Mutating a nanobody against a polymerase nucleotidyl transferase domain

The target is a bacterial polymerase nucleotidyl transferase domain-containing protein: MVDESIVTVVRQYLQTLVERGIPVRYGVIFGSQASGHPNTWSDIDLLVVSPRFDYERRREDVNLLWHIAARTDSRIEPIAVGQRQFEEDDSSAIIEIARREGQKIPLAD

The starting nanobody (VHH) is: EVQLVESGGGLVQPGRSLTLSCAASGFTGEPKGEGWYRQAPGKQRELVAAIIPDRPEYADSVKGRFTISRDNAKNSIYLQMNSLRPEDTALYYCARFYVSRHRGNEEYWGQGTQVTVSS

The target site includes an acidic cluster (Asp43, Asp45, Glu77), a hydrophobic patch (Phe30, Ala93, Ile94, Ile97), the loop residues Ser91 and Ser92, and a surface formed by Trp66 and Ile79. Numbering runs sequentially along each chain, without an antibody scheme. All structures here are computed, so every binding effect is a prediction rather than a measurement. Each trial mutates the template, meaning the best design so far.

Trial 1 is Arg103→Glu in the binder's CDR3, where arginine only grazes target Arg59. Predicted binding is about the same, so the template stays. Glutamate is just as marginal, probably too peripheral for the charge reversal to matter.

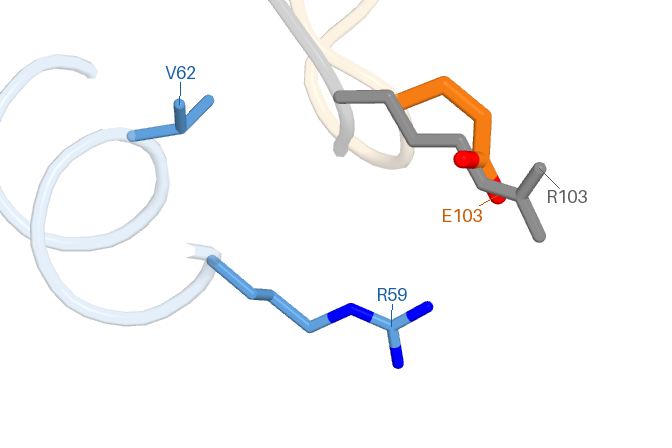
Arg103→Glu near target Arg59 and Val62, with the old side chain gray, the new one orange and target residues blue. In every panel, a dashed line is a polar contact in that particular model; a bond that most other predictions lack is treated as absent in the text.

Trial 2, His102→Arg, replaces a CDR3 residue whose backbone hydrogen bonds to target Arg59. The predicted effect is neutral. Arginine finds no lasting partner and some framework packing disappears, suggesting these contacts contribute little.

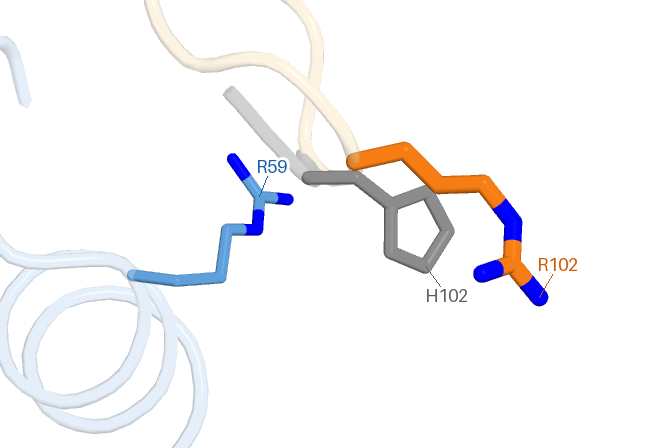
His102→Arg beside target Arg59.

Trial 3 makes Glu107→Gln in CDR3, at the fringe of target Ser92. The modelled interaction gets stronger, and Gln107 joins the template. Glutamine only brushes target Ser91 and Ser92, so contacts hardly explain the gain, though shedding a negative charge may help against a site with several acidic residues.

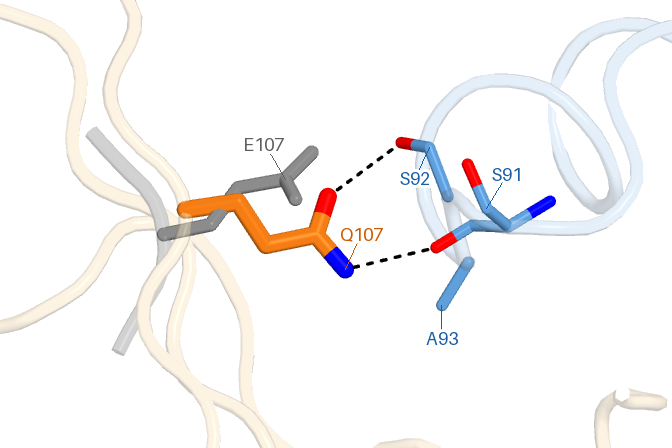
Glu107→Gln with target Ser91, Ser92 and Ala93.

Trial 4 is Asn105→Tyr, at a CDR3 position resting on target Ile79. Predicted binding holds level, and the template keeps asparagine. Tyrosine retains Ile79, reaches target Ile94 and hydrogen bonds to Ser92, but these additions bring no evident benefit.

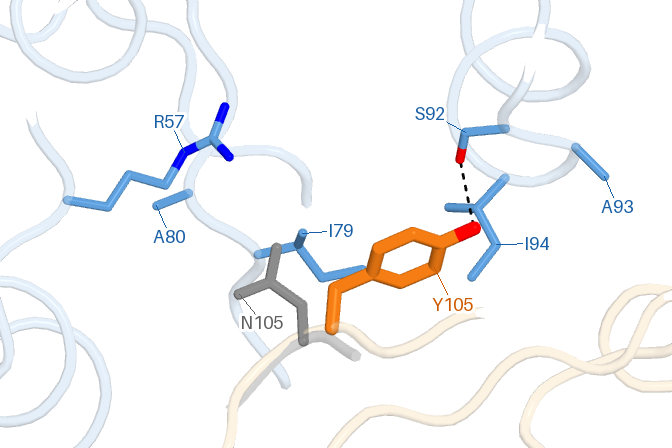
Asn105→Tyr near target Ile79, Ser92 and Ile94.

In trial 5, Val99→Met changes a CDR3 residue lying against target Trp66 and Ile79. The variant is predicted to bind far worse. It has no reliable modelled pose, so I can only infer that the longer side chain fits poorly where compact valine sits.

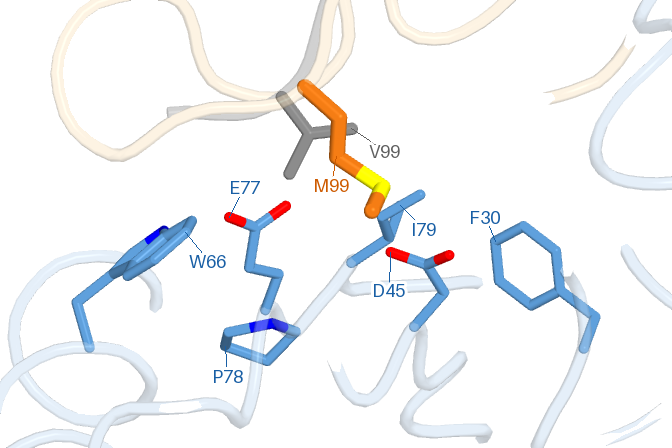
Val99→Met among target residues including Trp66, Glu77 and Ile79.

Trial 6 tries Ser100→Val in CDR3, where serine just skims target Trp66. The predicted effect is negative. Valine makes equally little contact, and binder His102 gains a hydrogen bond to target Asn63, which leaves the loss unexplained.

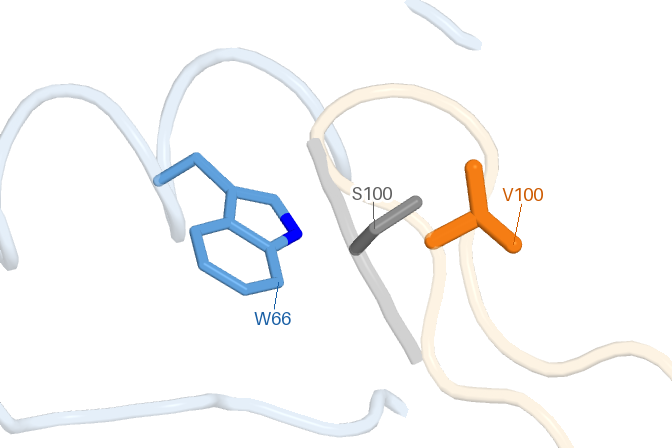
Ser100→Val beside target Trp66.

Trial 7, Ile52→Val, shortens a CDR2 side chain that sits on target Ala93 and Ile94. The modelled interaction is essentially unchanged, and isoleucine stays. Valine meets target Phe30, Ile94 and Ile97, so its similar branched shape apparently serves this hydrophobic patch equally well.

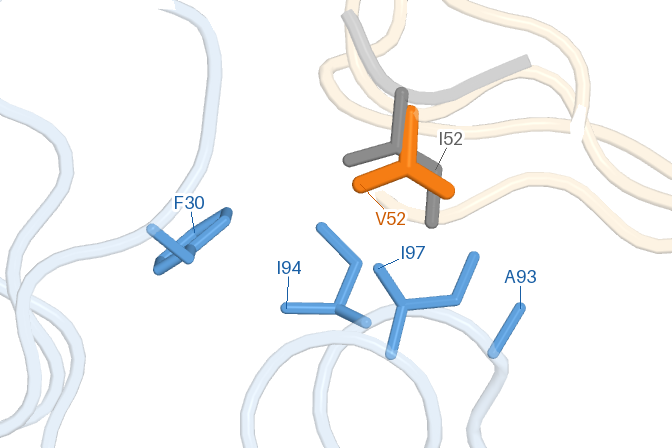
Ile52→Val with target Phe30, Ala93, Ile94 and Ile97.

Trial 8 returns to the serine at the edge of target Trp66 with Ser100→Leu. This design is predicted to bind worse. Leucine makes only glancing contact with target Val62 and Trp66, offering no clear cause.

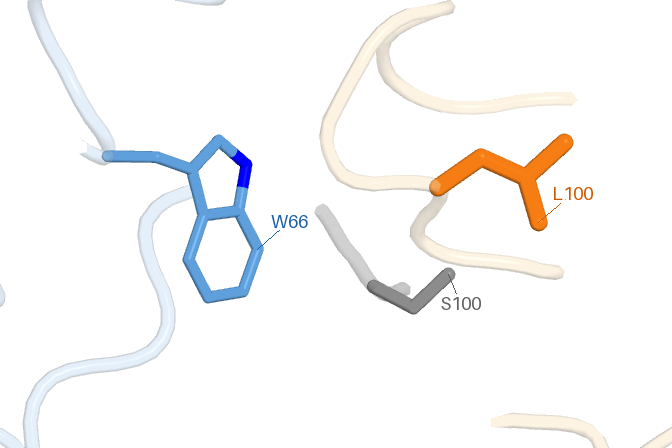
Ser100→Leu next to target Trp66.

Trial 9 is Pro53→Asn in CDR2, where proline lies against target Gly31. The modelled interaction gets weaker. No dependable pose emerges, but proline restricts the backbone and may be holding this loop in a useful shape.

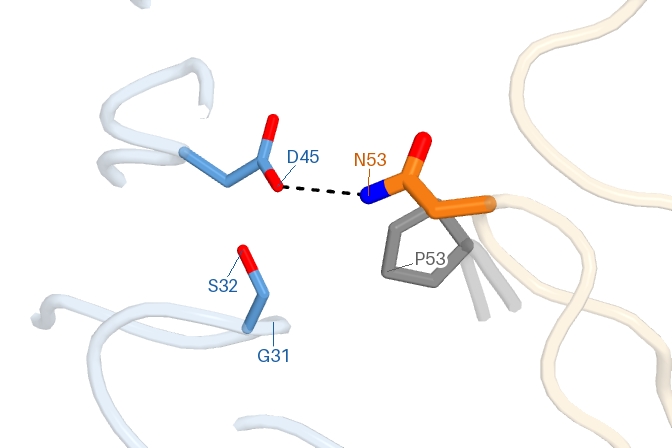
Pro53→Asn with target Gly31, Ser32 and Asp45.

Trial 10 makes His102→Asp, where the current template's histidine only brushes target Arg59. Predicted binding scarcely moves, and histidine stays. Aspartate forms a backbone hydrogen bond to Arg59. With either charge tolerated, this side chain seems to matter little.

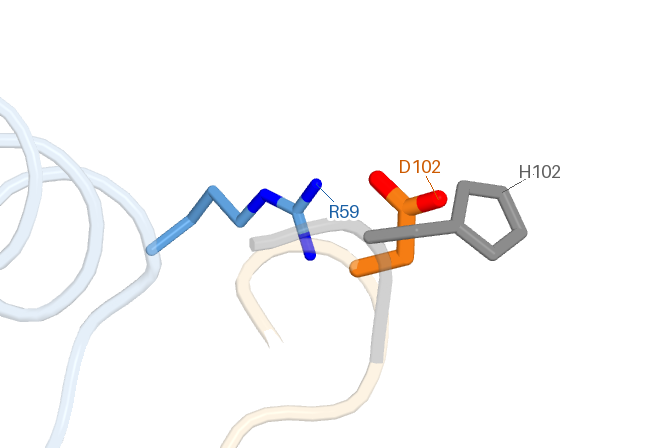
His102→Asp beside target Arg59.

Trial 11, Phe97→Glu, replaces a CDR3 ring that leans on target Ile79 and Ile94. The predicted effect is strongly positive, and Glu97 enters the template. Glutamate sits against target Ser92 and Ile94, hydrogen bonding to Ser92 and the backbone of Ala93 and Ile94. A carboxylate suits the start of a helix, where backbone NH groups are often exposed, but removing the bulky ring could also explain the gain.

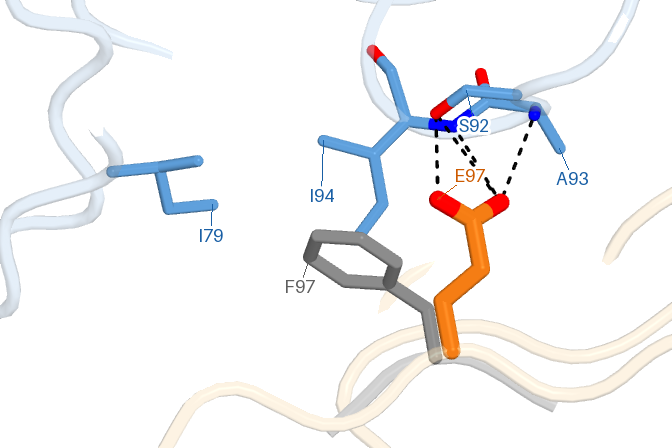
Phe97→Glu with target Ile79, Ser92, Ala93 and Ile94.

Trial 12 is Glu97→Tyr, exchanging the glutamate bonded to target Ser92, Ala93 and Ile94. The modelled interaction gets much weaker. Tyrosine keeps only Ile94, binder Tyr37 loses its bond to the target Ser92 backbone, and binder Leu47 and Ile52 lose target Ile97. A ring here plausibly keeps the surrounding interface from settling.

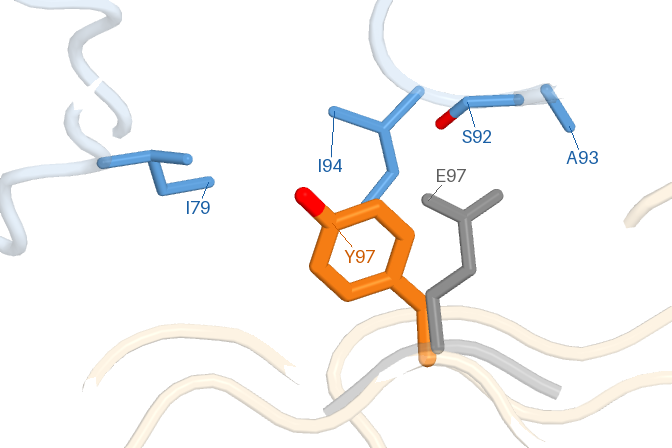
Glu97→Tyr near target Ile79, Ser92, Ala93 and Ile94.

In trial 13, Arg55→Gly removes a CDR2 side chain resting on target Ser35. The variant is predicted to bind worse. Glycine has no stable contact, and although binder Pro53 and Asp54 gain some, binder Lys32 loses its salt bridge to target Asp43. A looser loop may be shifting at its neighbours' expense.

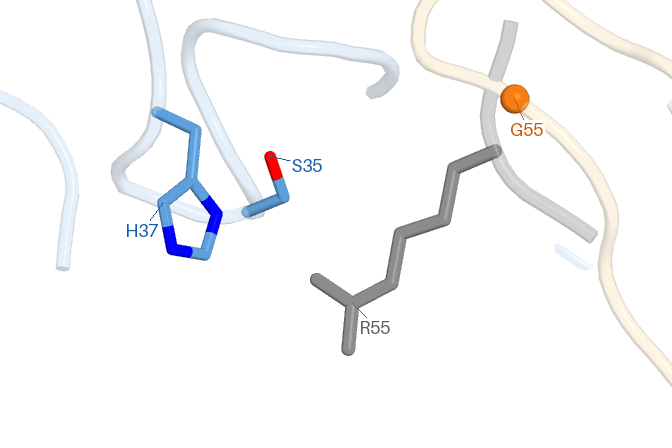
Arg55→Gly with target Ser35 and His37.

Trial 14 makes Ile52→Leu, where isoleucine now touches target Phe30, Ala93, Ile94 and Ile97. The predicted effect is strongly negative. Leucine retains only Ile97, and a new salt bridge from binder Arg55 to target Glu101 does not compensate. Shape is the likely cause, since isoleucine and valine branch at the beta carbon and leucine branches farther out.

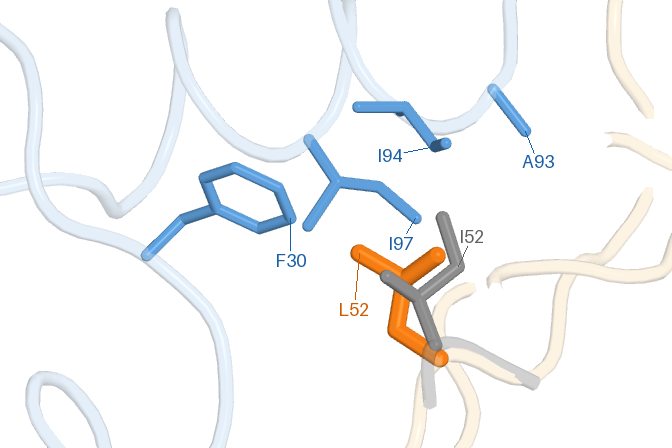
Ile52→Leu amid target Phe30, Ala93, Ile94 and Ile97.

Trial 15 is Ser100→Ile, again at the serine skimming target Trp66. Predicted binding is about equal, and serine stays. Isoleucine hardly reaches Trp66, while binder His102 gains contacts with target Asn63 and Trp66. Why it fares differently from valine and leucine is unclear, especially as the template has since changed.

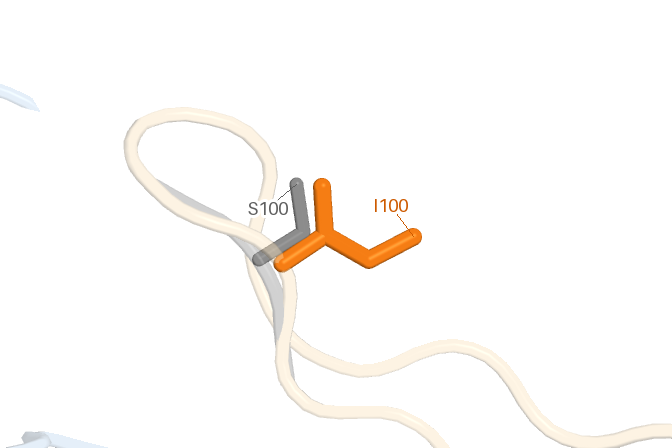
Ser100→Ile, with no target residue close enough to draw.

Trial 16, Glu97→Ile, puts a nonpolar residue where glutamate hydrogen bonds to target Ser92, Ala93 and Ile94. The modelled interaction is about as strong, and the template keeps glutamate. Isoleucine touches only Ile94, while binder Ala50 reaches target Ile97 and binder Gln107 bonds to the target Ala93 backbone. Glutamate's hydrogen bonds thus look replaceable, suggesting that much of trial 11's gain comes from removing the ring.

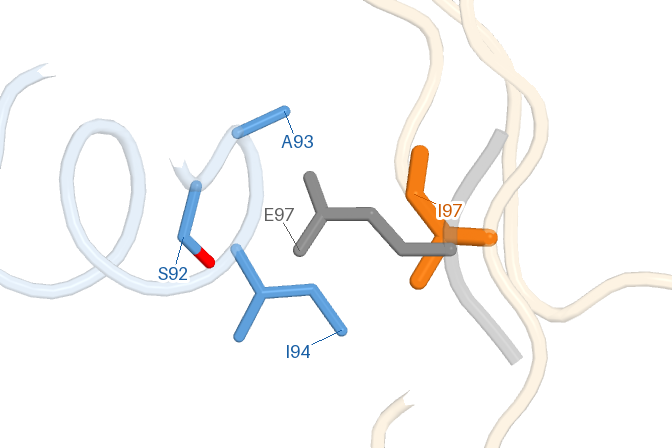
Glu97→Ile with target Ser92, Ala93 and Ile94.

Trial 17 tries Ile52→Trp at the residue covering target Phe30, Ala93, Ile94 and Ile97. This design is predicted to bind far worse. Tryptophan keeps all but Ala93, yet binder Lys32 loses packing and binder Tyr37 loses a bond to the target Ser91 backbone. The large ring probably displaces its neighbours.

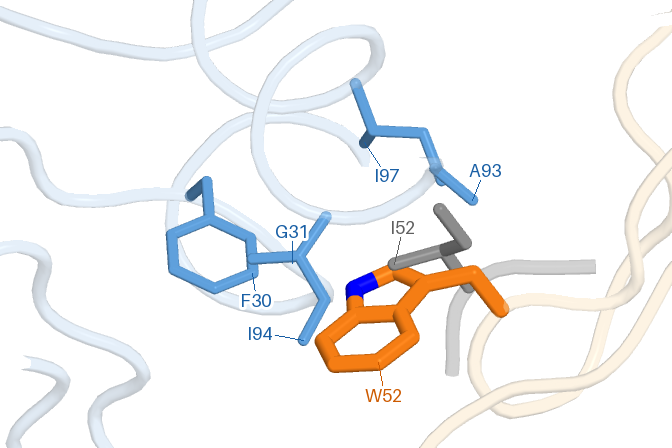
Ile52→Trp near target Phe30, Ala93, Ile94 and Ile97.

Trial 18 is Lys32→Phe in CDR1. Lysine lies along target Phe30, Asp45 and Ile94 and forms salt bridges with Asp43, Asp45 and Glu77. The modelled interaction weakens sharply. Phenylalanine keeps those packing partners but cannot form salt bridges, likely leaving the acidic cluster covered without a countercharge.

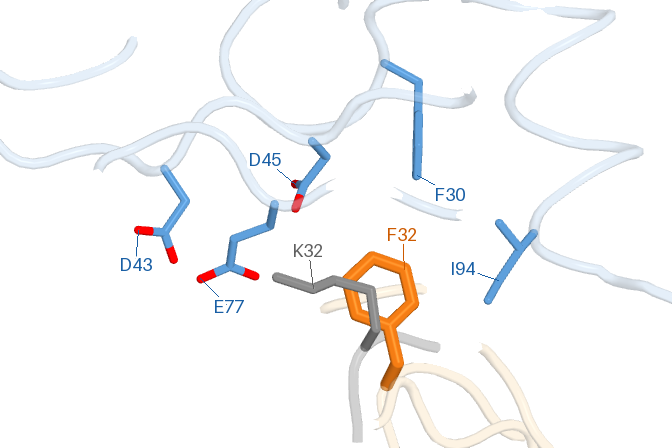
Lys32→Phe with target Phe30, Asp43, Asp45, Glu77 and Ile94.

Trial 19 repeats Asn105→Tyr, with asparagine still resting on target Ile79. The predicted effect is positive, and Tyr105 joins the template. Tyrosine also touches only Ile79, so the contacts give no obvious reason. The template differs from that of trial 4 only by Phe97→Glu, so tyrosine may fit better once the other ring is gone.

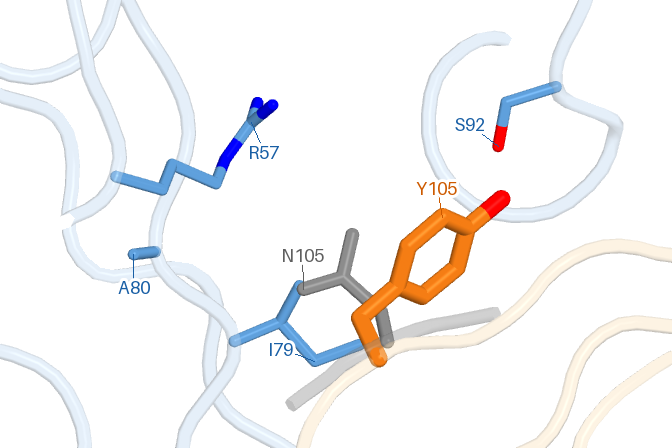
Asn105→Tyr near target Arg57, Ile79, Ala80 and Ser92.

The best design in the series carries Phe97→Glu, Asn105→Tyr and Glu107→Gln, and is predicted to bind far better than the start: EVQLVESGGGLVQPGRSLTLSCAASGFTGEPKGEGWYRQAPGKQRELVAAIIPDRPEYADSVKGRFTISRDNAKNSIYLQMNSLRPEDTALYYCAREYVSRHRGYEQYWGQGTQVTVSS

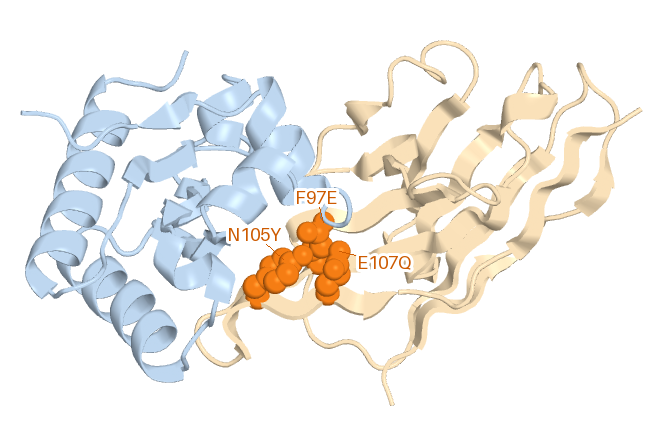
The final complex, with the target pale blue, the binder pale orange and side chains that differ from the start as orange spheres.

Against this target, the predictions favor a positive charge at binder position 32, where lysine meets target Asp43, Asp45 and Glu77. They favor a beta-branched isoleucine or valine at binder position 52 for the hydrophobic patch, with Pro53 and Arg55 retained in the same loop, and compact binder Val99 against target Trp66 and Ile79. Framework Tyr37 and Leu47 also line the modelled interface, though no trial tests them.

In CDR3, the predictions prefer glutamate or isoleucine at 97, glutamine over glutamate at 107, and tyrosine at 105 once Glu97 is present, while 102 and 103 tolerate charge changes. They argue against aromatic rings at 32 and 97, leucine or tryptophan at 52, and methionine at 99. The hydrophobic replacements tried at binder Ser100 are neutral at best.